# Reading a minibinder's interface with a (2Fe-2S)-binding protein

The target is a (2Fe-2S)-binding protein from Pseudomonadota: MDGETTCTINGEQRRFSAEEGTSLLLVLREQLGLRSARLGCGEESCGACTVLVDGEPVFSCTLPAEDIEGKTVTTAESLAGPEGDHPLLTAFLEHQAGQCGYCLPGILMRARAYLDSDAPVSREGIAAALDPSLCRCGAHQRMLNAVLDAAEQMGRA

The starting binder has 91 residues: PEYFKKVYERIKNGEDLQDVFEFFTEEVMKEEGLEGLSEEEQKAVILEKMDEFFDYAEERSLREGLNIFEIQSFFFSFFSVDQILNFYLRA

Co-folded model of the target and the binder:
Amino acid sequence: MDGETTCTINGEQRRFSAEEGTSLLLVLREQLGLRSARLGCGEESCGACTVLVDGEPVFSCTLPAEDIEGKTVTTAESLAGPEGDHPLLTAFLEHQAGQCGYCLPGILMRARAYLDSDAPVSREGIAAALDPSLCRCGAHQRMLNAVLDAAEQMGRA
Amino acid sequence: PEYFKKVYERIKNGEDLQDVFEFFTEEVMKEEGLEGLSEEEQKAVILEKMDEFFDYAEERSLREGLNIFEIQSFFFSFFSVDQILNFYLRA
């Protein structure tokens, strides 16, 4: 019988138990109430379910939840808080960086990982980082501009 | 809610998604008593109910083999980036 899984989610220790093989996405949405990550294709191709595990983008829809034992998970909810909004959120709102909006939490997570890394910030680097999740709705340039803006606010560009 | 079933059946039957979305919003407006609220407040509640509906539809669509993803994308396209991000990130 599987025991509890313990991890850090959005900066807070969390504990949950689930049947072996239950996806991280299901646990986040149904047990923990973190609903920004969404099921899309379910086949690791659309990116709607993307969250960060130990700072790296992963598809939460196919990751067994028990695999995050002892690790750190970040979801898009972490970008908004009582201490103020993360520069990425502010910039995406200011630039209206989306159209249909369904893919936005996953895109924000990939952008967050890129800006938290040591990689030099460039438009080309941002485009490459977002490529697995980029929506074809015509908002691509506004998203790149928003991430550049956030990088400047953070002193990275 | 009873109208979730009706909305799902209309999607399953291949009805026009804009017509189905209009029906969905009308039912939410009636059931939640939103008539006196601002448009922004109404849309916030409608978005919340959409999230609940698609959780319901996801479970049922798995049993019936229906791909609900495109319908979710279509319904969310009626909301602004501000409305969607506030919904996703500011509970």

The binder's helix 3 faces target arginines R29, R35 and R38. Helix 4 lies against target Y102, and helix 5 covers a hydrophobic patch around target L89, L93 and L104. Every structure, gain, loss and tie here is computed rather than measured. Each mutant carries substitutions in the binder and is compared with the working design, the best so far.

## F76A/D82Y/R90K

Binder F76 rests on target R38 and Y102, D82 hydrogen-bonds to target Q96, and R90 pairs with target D85. What happens when all three change?

The modelled interaction gets weaker, and no reliable pose emerges. Losing the ring at 76 may hurt, but the three effects cannot be separated.

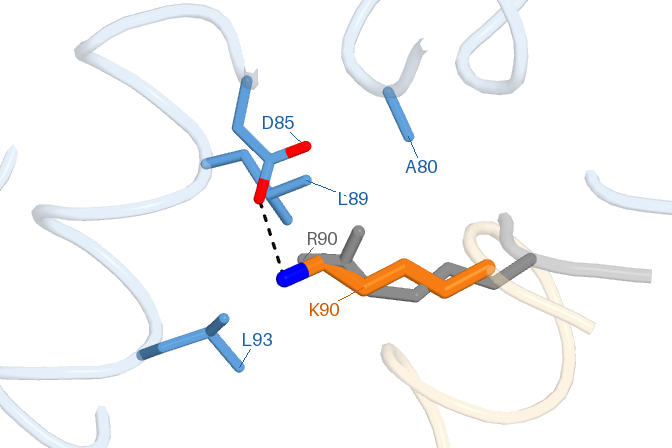
R90K near target A80, D85, L89 and L93, with the old side chain gray, the new one orange and target residues blue. Only one of the repeated predictions is pictured each time, with dashes for its possible hydrogen bonds; the text goes by what most predictions agree on, which may be fewer bonds.

## S77M/L85Y

Binder S77 grazes target C100, while L85 sits against target L89, L93 and L104. How do larger side chains fare?

Predicted affinity is lower, with no dependable placement of the binder. Tyrosine may crowd the leucine patch, though methionine could also be responsible.

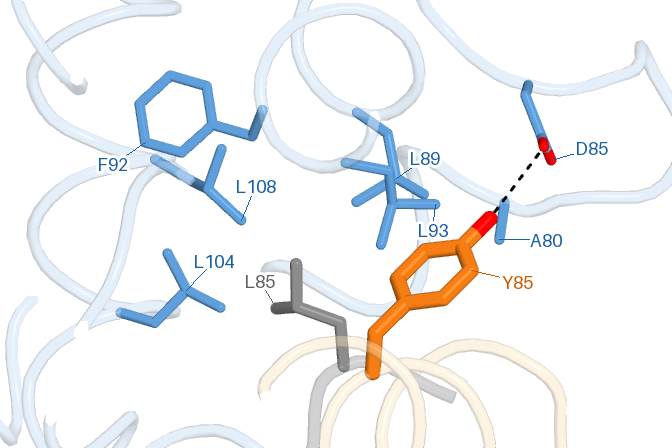
L85Y beside target L89, F92, L93 and L104.

## P1Q/F54L/Q72H/F76Y

Binder P1 and F54 have no lasting contacts. Q72 hydrogen-bonds to target Y102, and F76 touches target R38 and Y102. What does this combination do?

The modelled interface improves, and this becomes the working design. Q1 stays free, L54 brushes target R38, H72 lies against target Y102, and Y76 meets target G101. Binder D55 and E58 gain salt bridges to target R38, so better charge pairing may contribute.

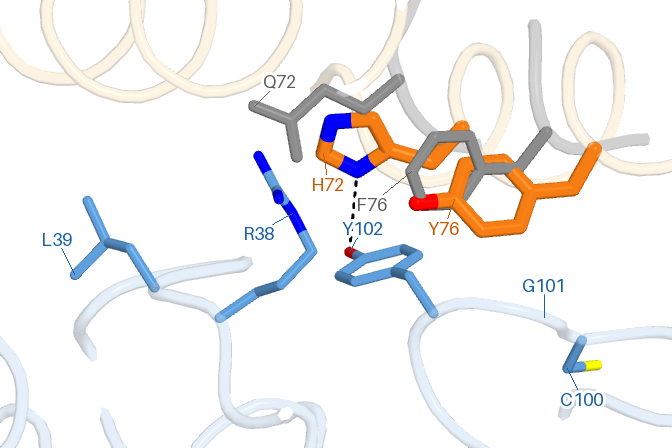
F76Y and Q72H among target R38, C100, G101 and Y102.

## D82N/L85Q

In the starting pose, binder D82 contacts target L93 and Q96, and L85 covers the leucine patch. Can amides serve here?

The mutant is predicted to bind much more weakly and cannot be placed with confidence. A polar glutamine against leucines is a plausible cause, although the charge at 82 disappears too.

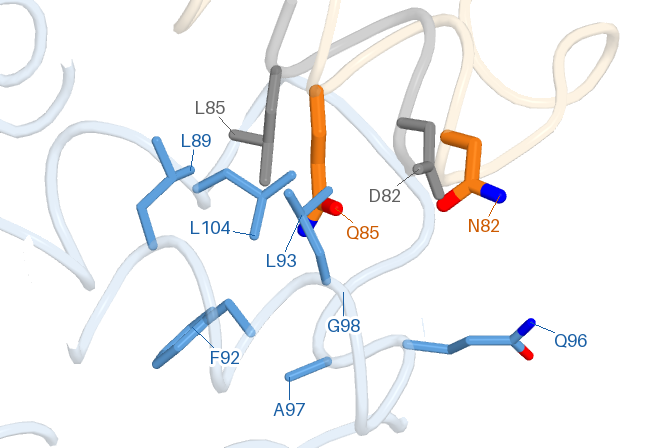
L85Q and D82N near target L89, L93, Q96 and L104.

## E52R/V81M

Binder E52 has no regular partner, and V81 touches target Q96 and G98. What follows from reversing one charge and lengthening the valine?

Predicted affinity is higher, and both substitutions are kept. M81 also reaches target L93, A97 and L104, probably burying more nonpolar surface. R52 sits near the like-charged target R35, but binder E48 gains a salt bridge to that arginine.

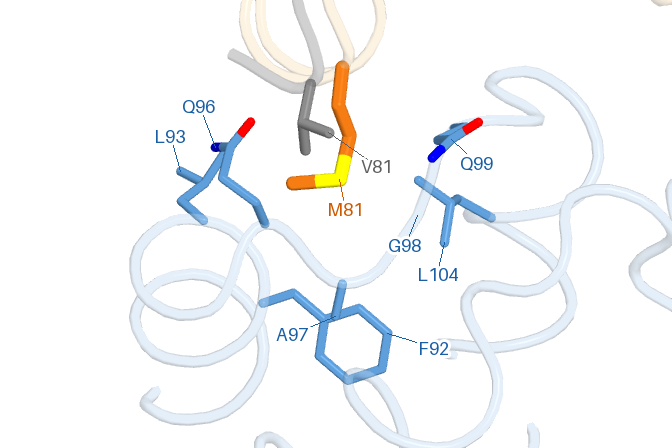
V81M beside target L93, Q96, A97, G98 and L104.

## H72Q/Y76F

Binder H72 leans on target Y102, and Y76 now lies on target Q99 and C100. What if both revert?

The modelled interface deteriorates. Q72 recovers its hydrogen bond to target Y102, and F76 returns to target R38 and Y102. The histidine and tyrosine thus help as a pair, though the contacts do not reveal why.

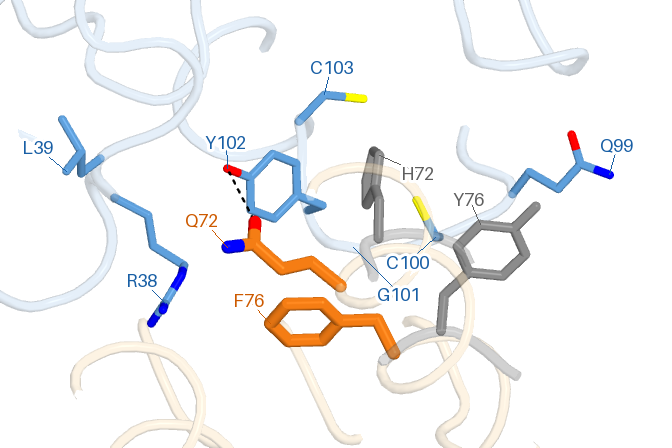
Y76F and H72Q near target R38, Q99, C100 and Y102.

## E48K/Y88M

Binder E48 pairs with target R35, while Y88 touches target R35 and S36 and hydrogen-bonds to R38. How much do these contacts matter?

Predicted affinity is essentially unchanged, and the working design stays. K48 finds no partner, and M88 shifts to target G101 and P105. Binder D55 picks up target R35, perhaps compensating.

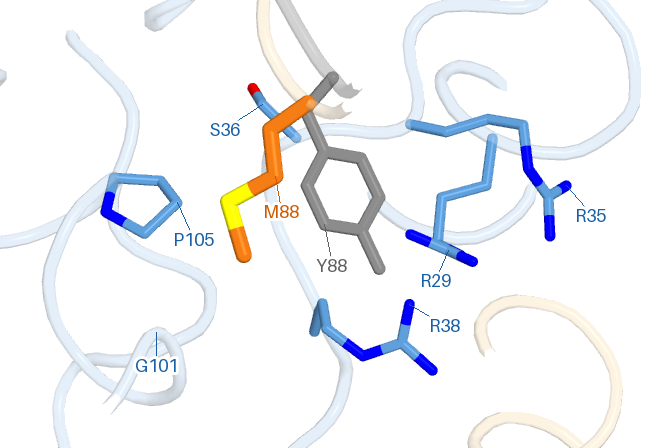
Y88M among target R35, S36, R38, G101 and P105.

## L54D/R90I

Binder L54 touches target R38, and R90 rests on target A80 while pairing with D85. What comes of an acid at 54 and a hydrophobe at 90?

The modelled interaction gets much weaker, leaving no trustworthy pose. Isoleucine cannot form the salt bridge, and aspartate may destabilize helix 3.

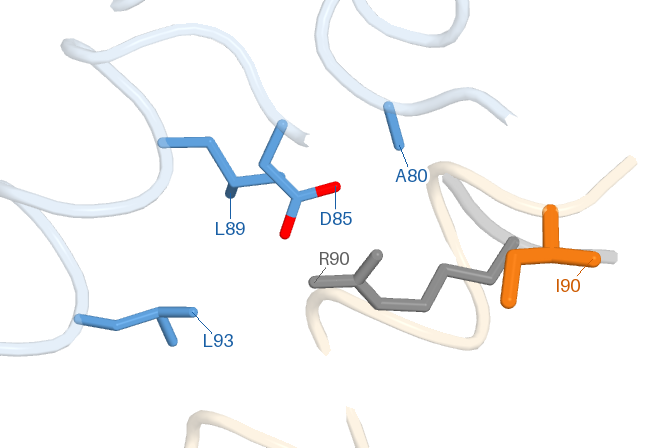
R90I near target A80, D85, L89 and L93.

## E2S/N67D/D82E

Binder E2 and N67 make no persistent contacts, and D82 hydrogen-bonds to target Q96. Does rearranging the acids matter?

This mutant is predicted to bind more tightly and becomes the working design. S2 remains free, E82 settles against target L93, and D67 forms a salt bridge with target R136. That new pair is a likely contributor, though untested alone.

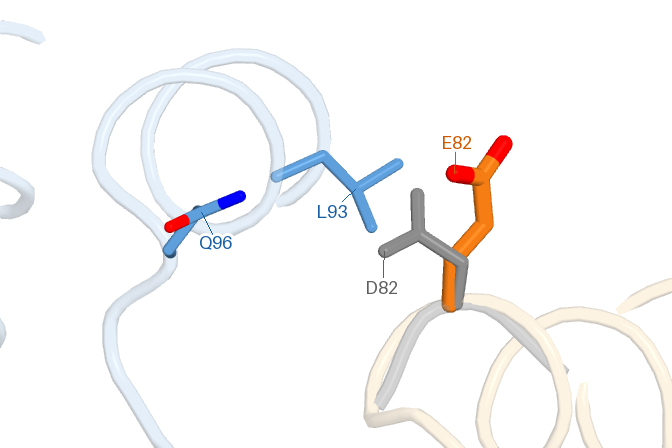
D82E beside target L93 and Q96.

## D55N/F69E/H72W/Y76M

Binder D55 pairs with target R29 and R38. Binder F69, H72 and Y76 touch target R136, Y102 and C100, respectively. What does replacing all four bring?

Predicted affinity is lower. E69 pairs with target R136, W72 spreads across target R38, C100 and Y102, and M76 stays on C100. However, N55 offers only hydrogen bonds, and binder E48 and D51 lose target R35. The forfeited salt bridges may outweigh the additions.

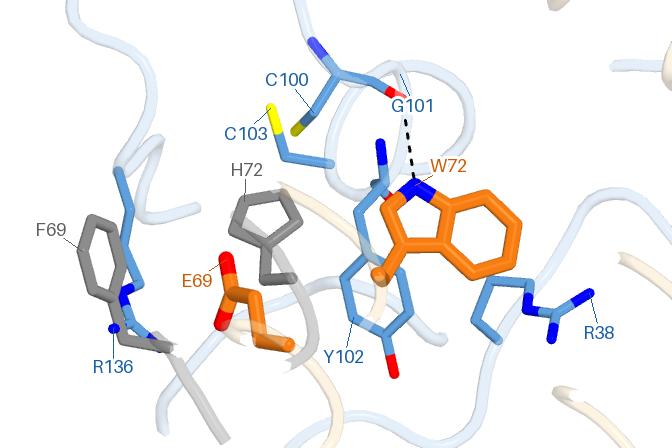
H72W and F69E among target R38, C100, Y102 and R136.

## L89A/R90L

Binder L89 nestles against target A76, E77 and L89, and binder R90 contacts target A80 and D85. How does the binder's tail respond?

The modelled interface deteriorates sharply. A89 only skims the surface, while L90 keeps target A80 without the salt bridge. Lost packing and lost charge pairing probably both count.

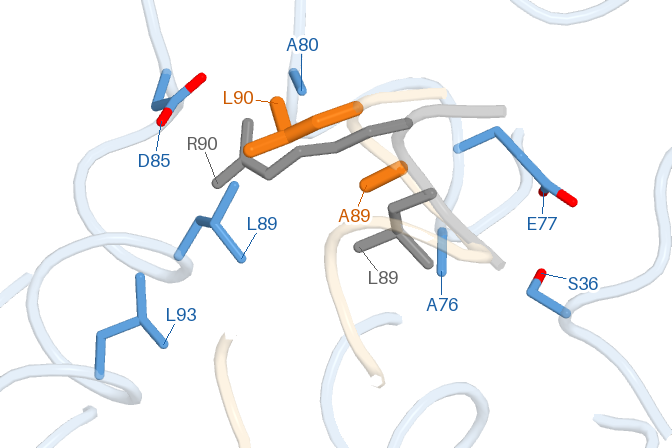
L89A and R90L near target A76, E77, A80, D85 and L89.

## F69Y/F78K

Binder F69 lies on target R136, and F78 has no stable target contact. What do a hydroxyl and a lysine change?

The mutant is predicted to bind more weakly. Y69 adds contact with target Y102, and K78 finds no partner. These contacts leave the loss unexplained; perhaps F78 supports the binder's own fold.

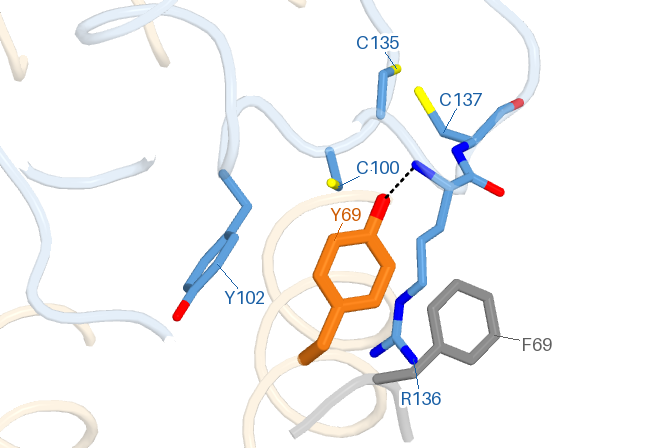
F69Y near target Y102, C135 and R136.

## S2E/L54F/H72Q/M81V

Binder S2 is free, L54 touches target R38, H72 touches target Y102, and M81 spans target F92, L93, Q96 to G98 and L104. What if all four return to their starting identities?

The modelled interaction gets weaker. Q72 hydrogen-bonds to target Y102, but E2 and F54 have no partners, and V81 retains only target G98. The shrunken footprint at 81 is a likely cause.

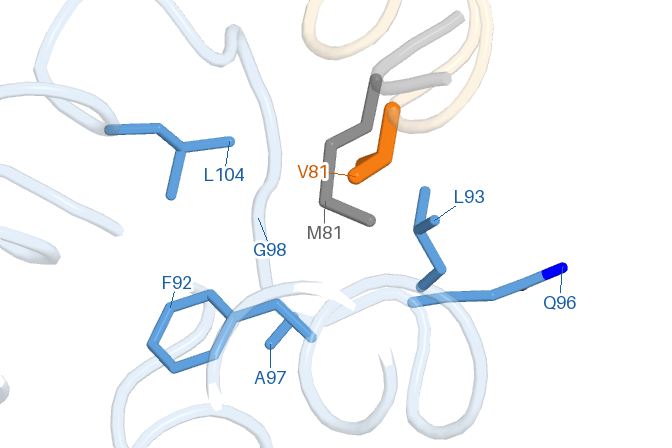
M81V beside target F92, L93, G98 and L104.

## F69L/Y76F

Binder F69 rests on target R136, and Y76 on target C100. Will leucine and phenylalanine do the same jobs?

Predicted affinity is lower. F76 touches target C100 and G101, but L69 loses hold of the target. A flat ring may suit the arginine better, although the missing hydroxyl at 76 could matter too.

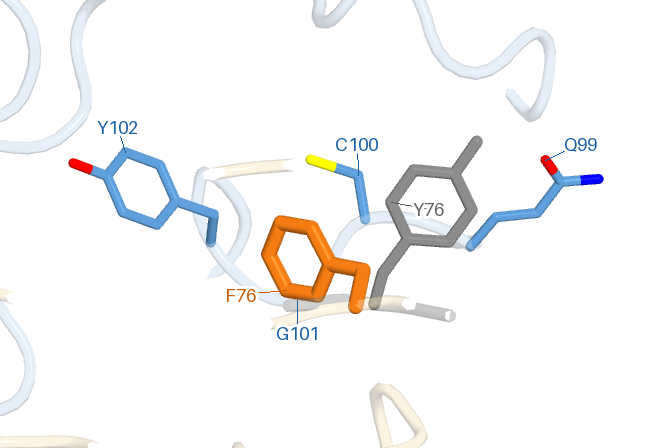
Y76F near target Q99, C100, G101 and Y102.

## H72Q/M81Q

Binder H72 contacts target Y102, and M81 covers the patch around target F92, L93 and L104. How does glutamine do in both places?

The modelled interaction gets far weaker. Q72 still touches target Y102. Q81 hydrogen-bonds to the backbone of target A97 and G98 but gives up F92 and L93, suggesting that polar bonds poorly replace nonpolar packing here.

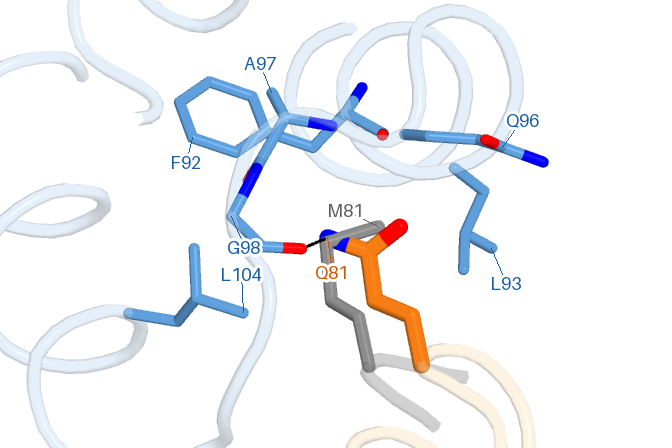
M81Q among target F92, L93, A97, G98 and L104.

## E48Q/D51M/E58Y/L62V

Binder E48, D51 and E58 together form salt bridges with target R29, R35 and R38, while L62 touches target E43. What happens with an uncharged set?

The mutant is predicted to bind far more weakly. Q48, M51 and V62 have no lasting contacts, and Y58 meets target L39 and the G40 backbone. Removing so much negative charge opposite the arginines is the likely reason.

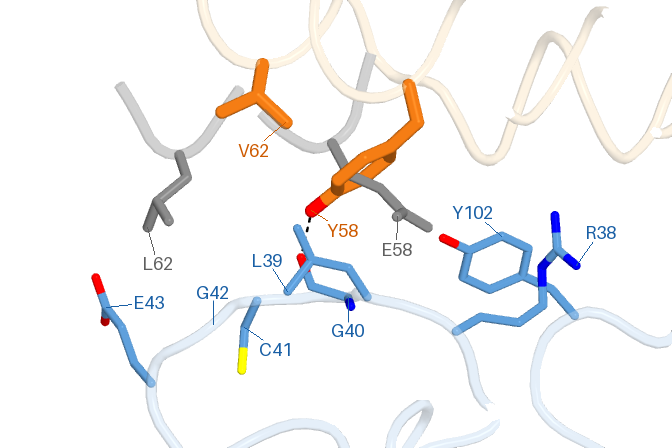
E58Y and L62V near target R38, L39, G40 and E43.

## L54W/R90A

Binder L54 touches target R38, and R90 contacts target A80 and D85. What if one grows and the other shrinks?

The modelled interface deteriorates. Neither W54 nor A90 keeps a regular contact. The missing salt bridge to target D85 may again matter, as may the lost packing on R38.

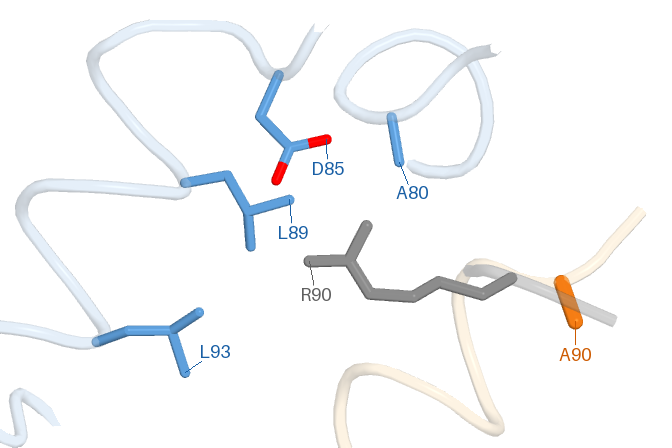
R90A near target A80, D85, L89 and L93.

## F69Y/S80G

Binder F69 lies on target R136, while S80, in the loop before helix 5, has no steady partner. How does tyrosine fare alongside glycine?

Predicted affinity is higher, and both substitutions are adopted. Y69 touches target Y102 and R136 and hydrogen-bonds to the R136 backbone. G80 brushes target Q99 and C100, and binder H72 gains a hydrogen bond to the target L39 backbone. Glycine may let the loop settle closer. F69Y lost ground alongside F78K, so its effect alone remains unknown.

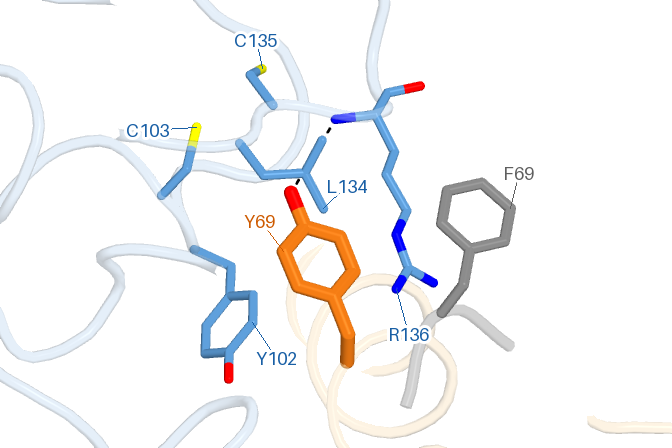
F69Y beside target Y102, C135 and R136.

## What the predictions favor

That mutant is the best design overall, with a confidently modelled interface and a predicted affinity far above the starting binder's: QSYFKKVYERIKNGEDLQDVFEFFTEEVMKEEGLEGLSEEEQKAVILEKMDRFLDYAEERSLREGLDIYEIHSFFYSFFGMEQILNFYLRA

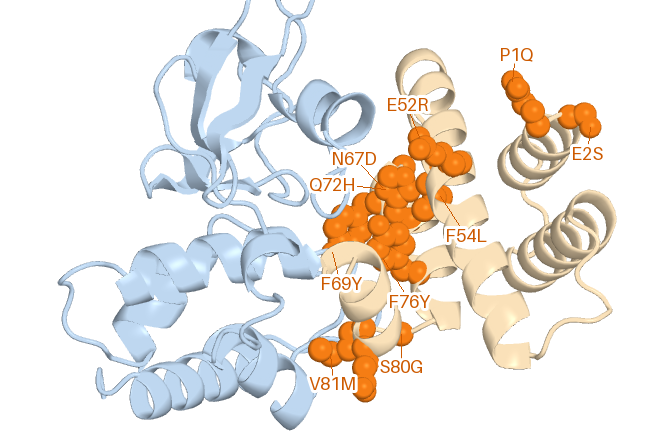
The final complex, with the target pale blue, the binder pale orange and side chains that differ from the start as orange spheres.

The predictions favor acids at binder positions 51, 55 and 58, facing target R29, R35 and R38, with leucine at 54 against R38. Binder D67 pairs with target R136, and binder R52 and R90 pair with target E30 and D85. Around target Y102 they favor rings at binder 69, 72 and 76, here tyrosine, histidine and tyrosine. The hydrophobic patch suits a long nonpolar methionine at binder 81 and leucines at 85 and 89, with glycine at 80 and glutamate at 82 nearby. Binder 48 and 88 appear more tolerant, at least when changed together.

Since substitutions always come in groups, the cautions are inferences: avoid neutralizing helix 3's acids, putting polar side chains at 81 or 85, shortening 81 or 89, and replacing R90.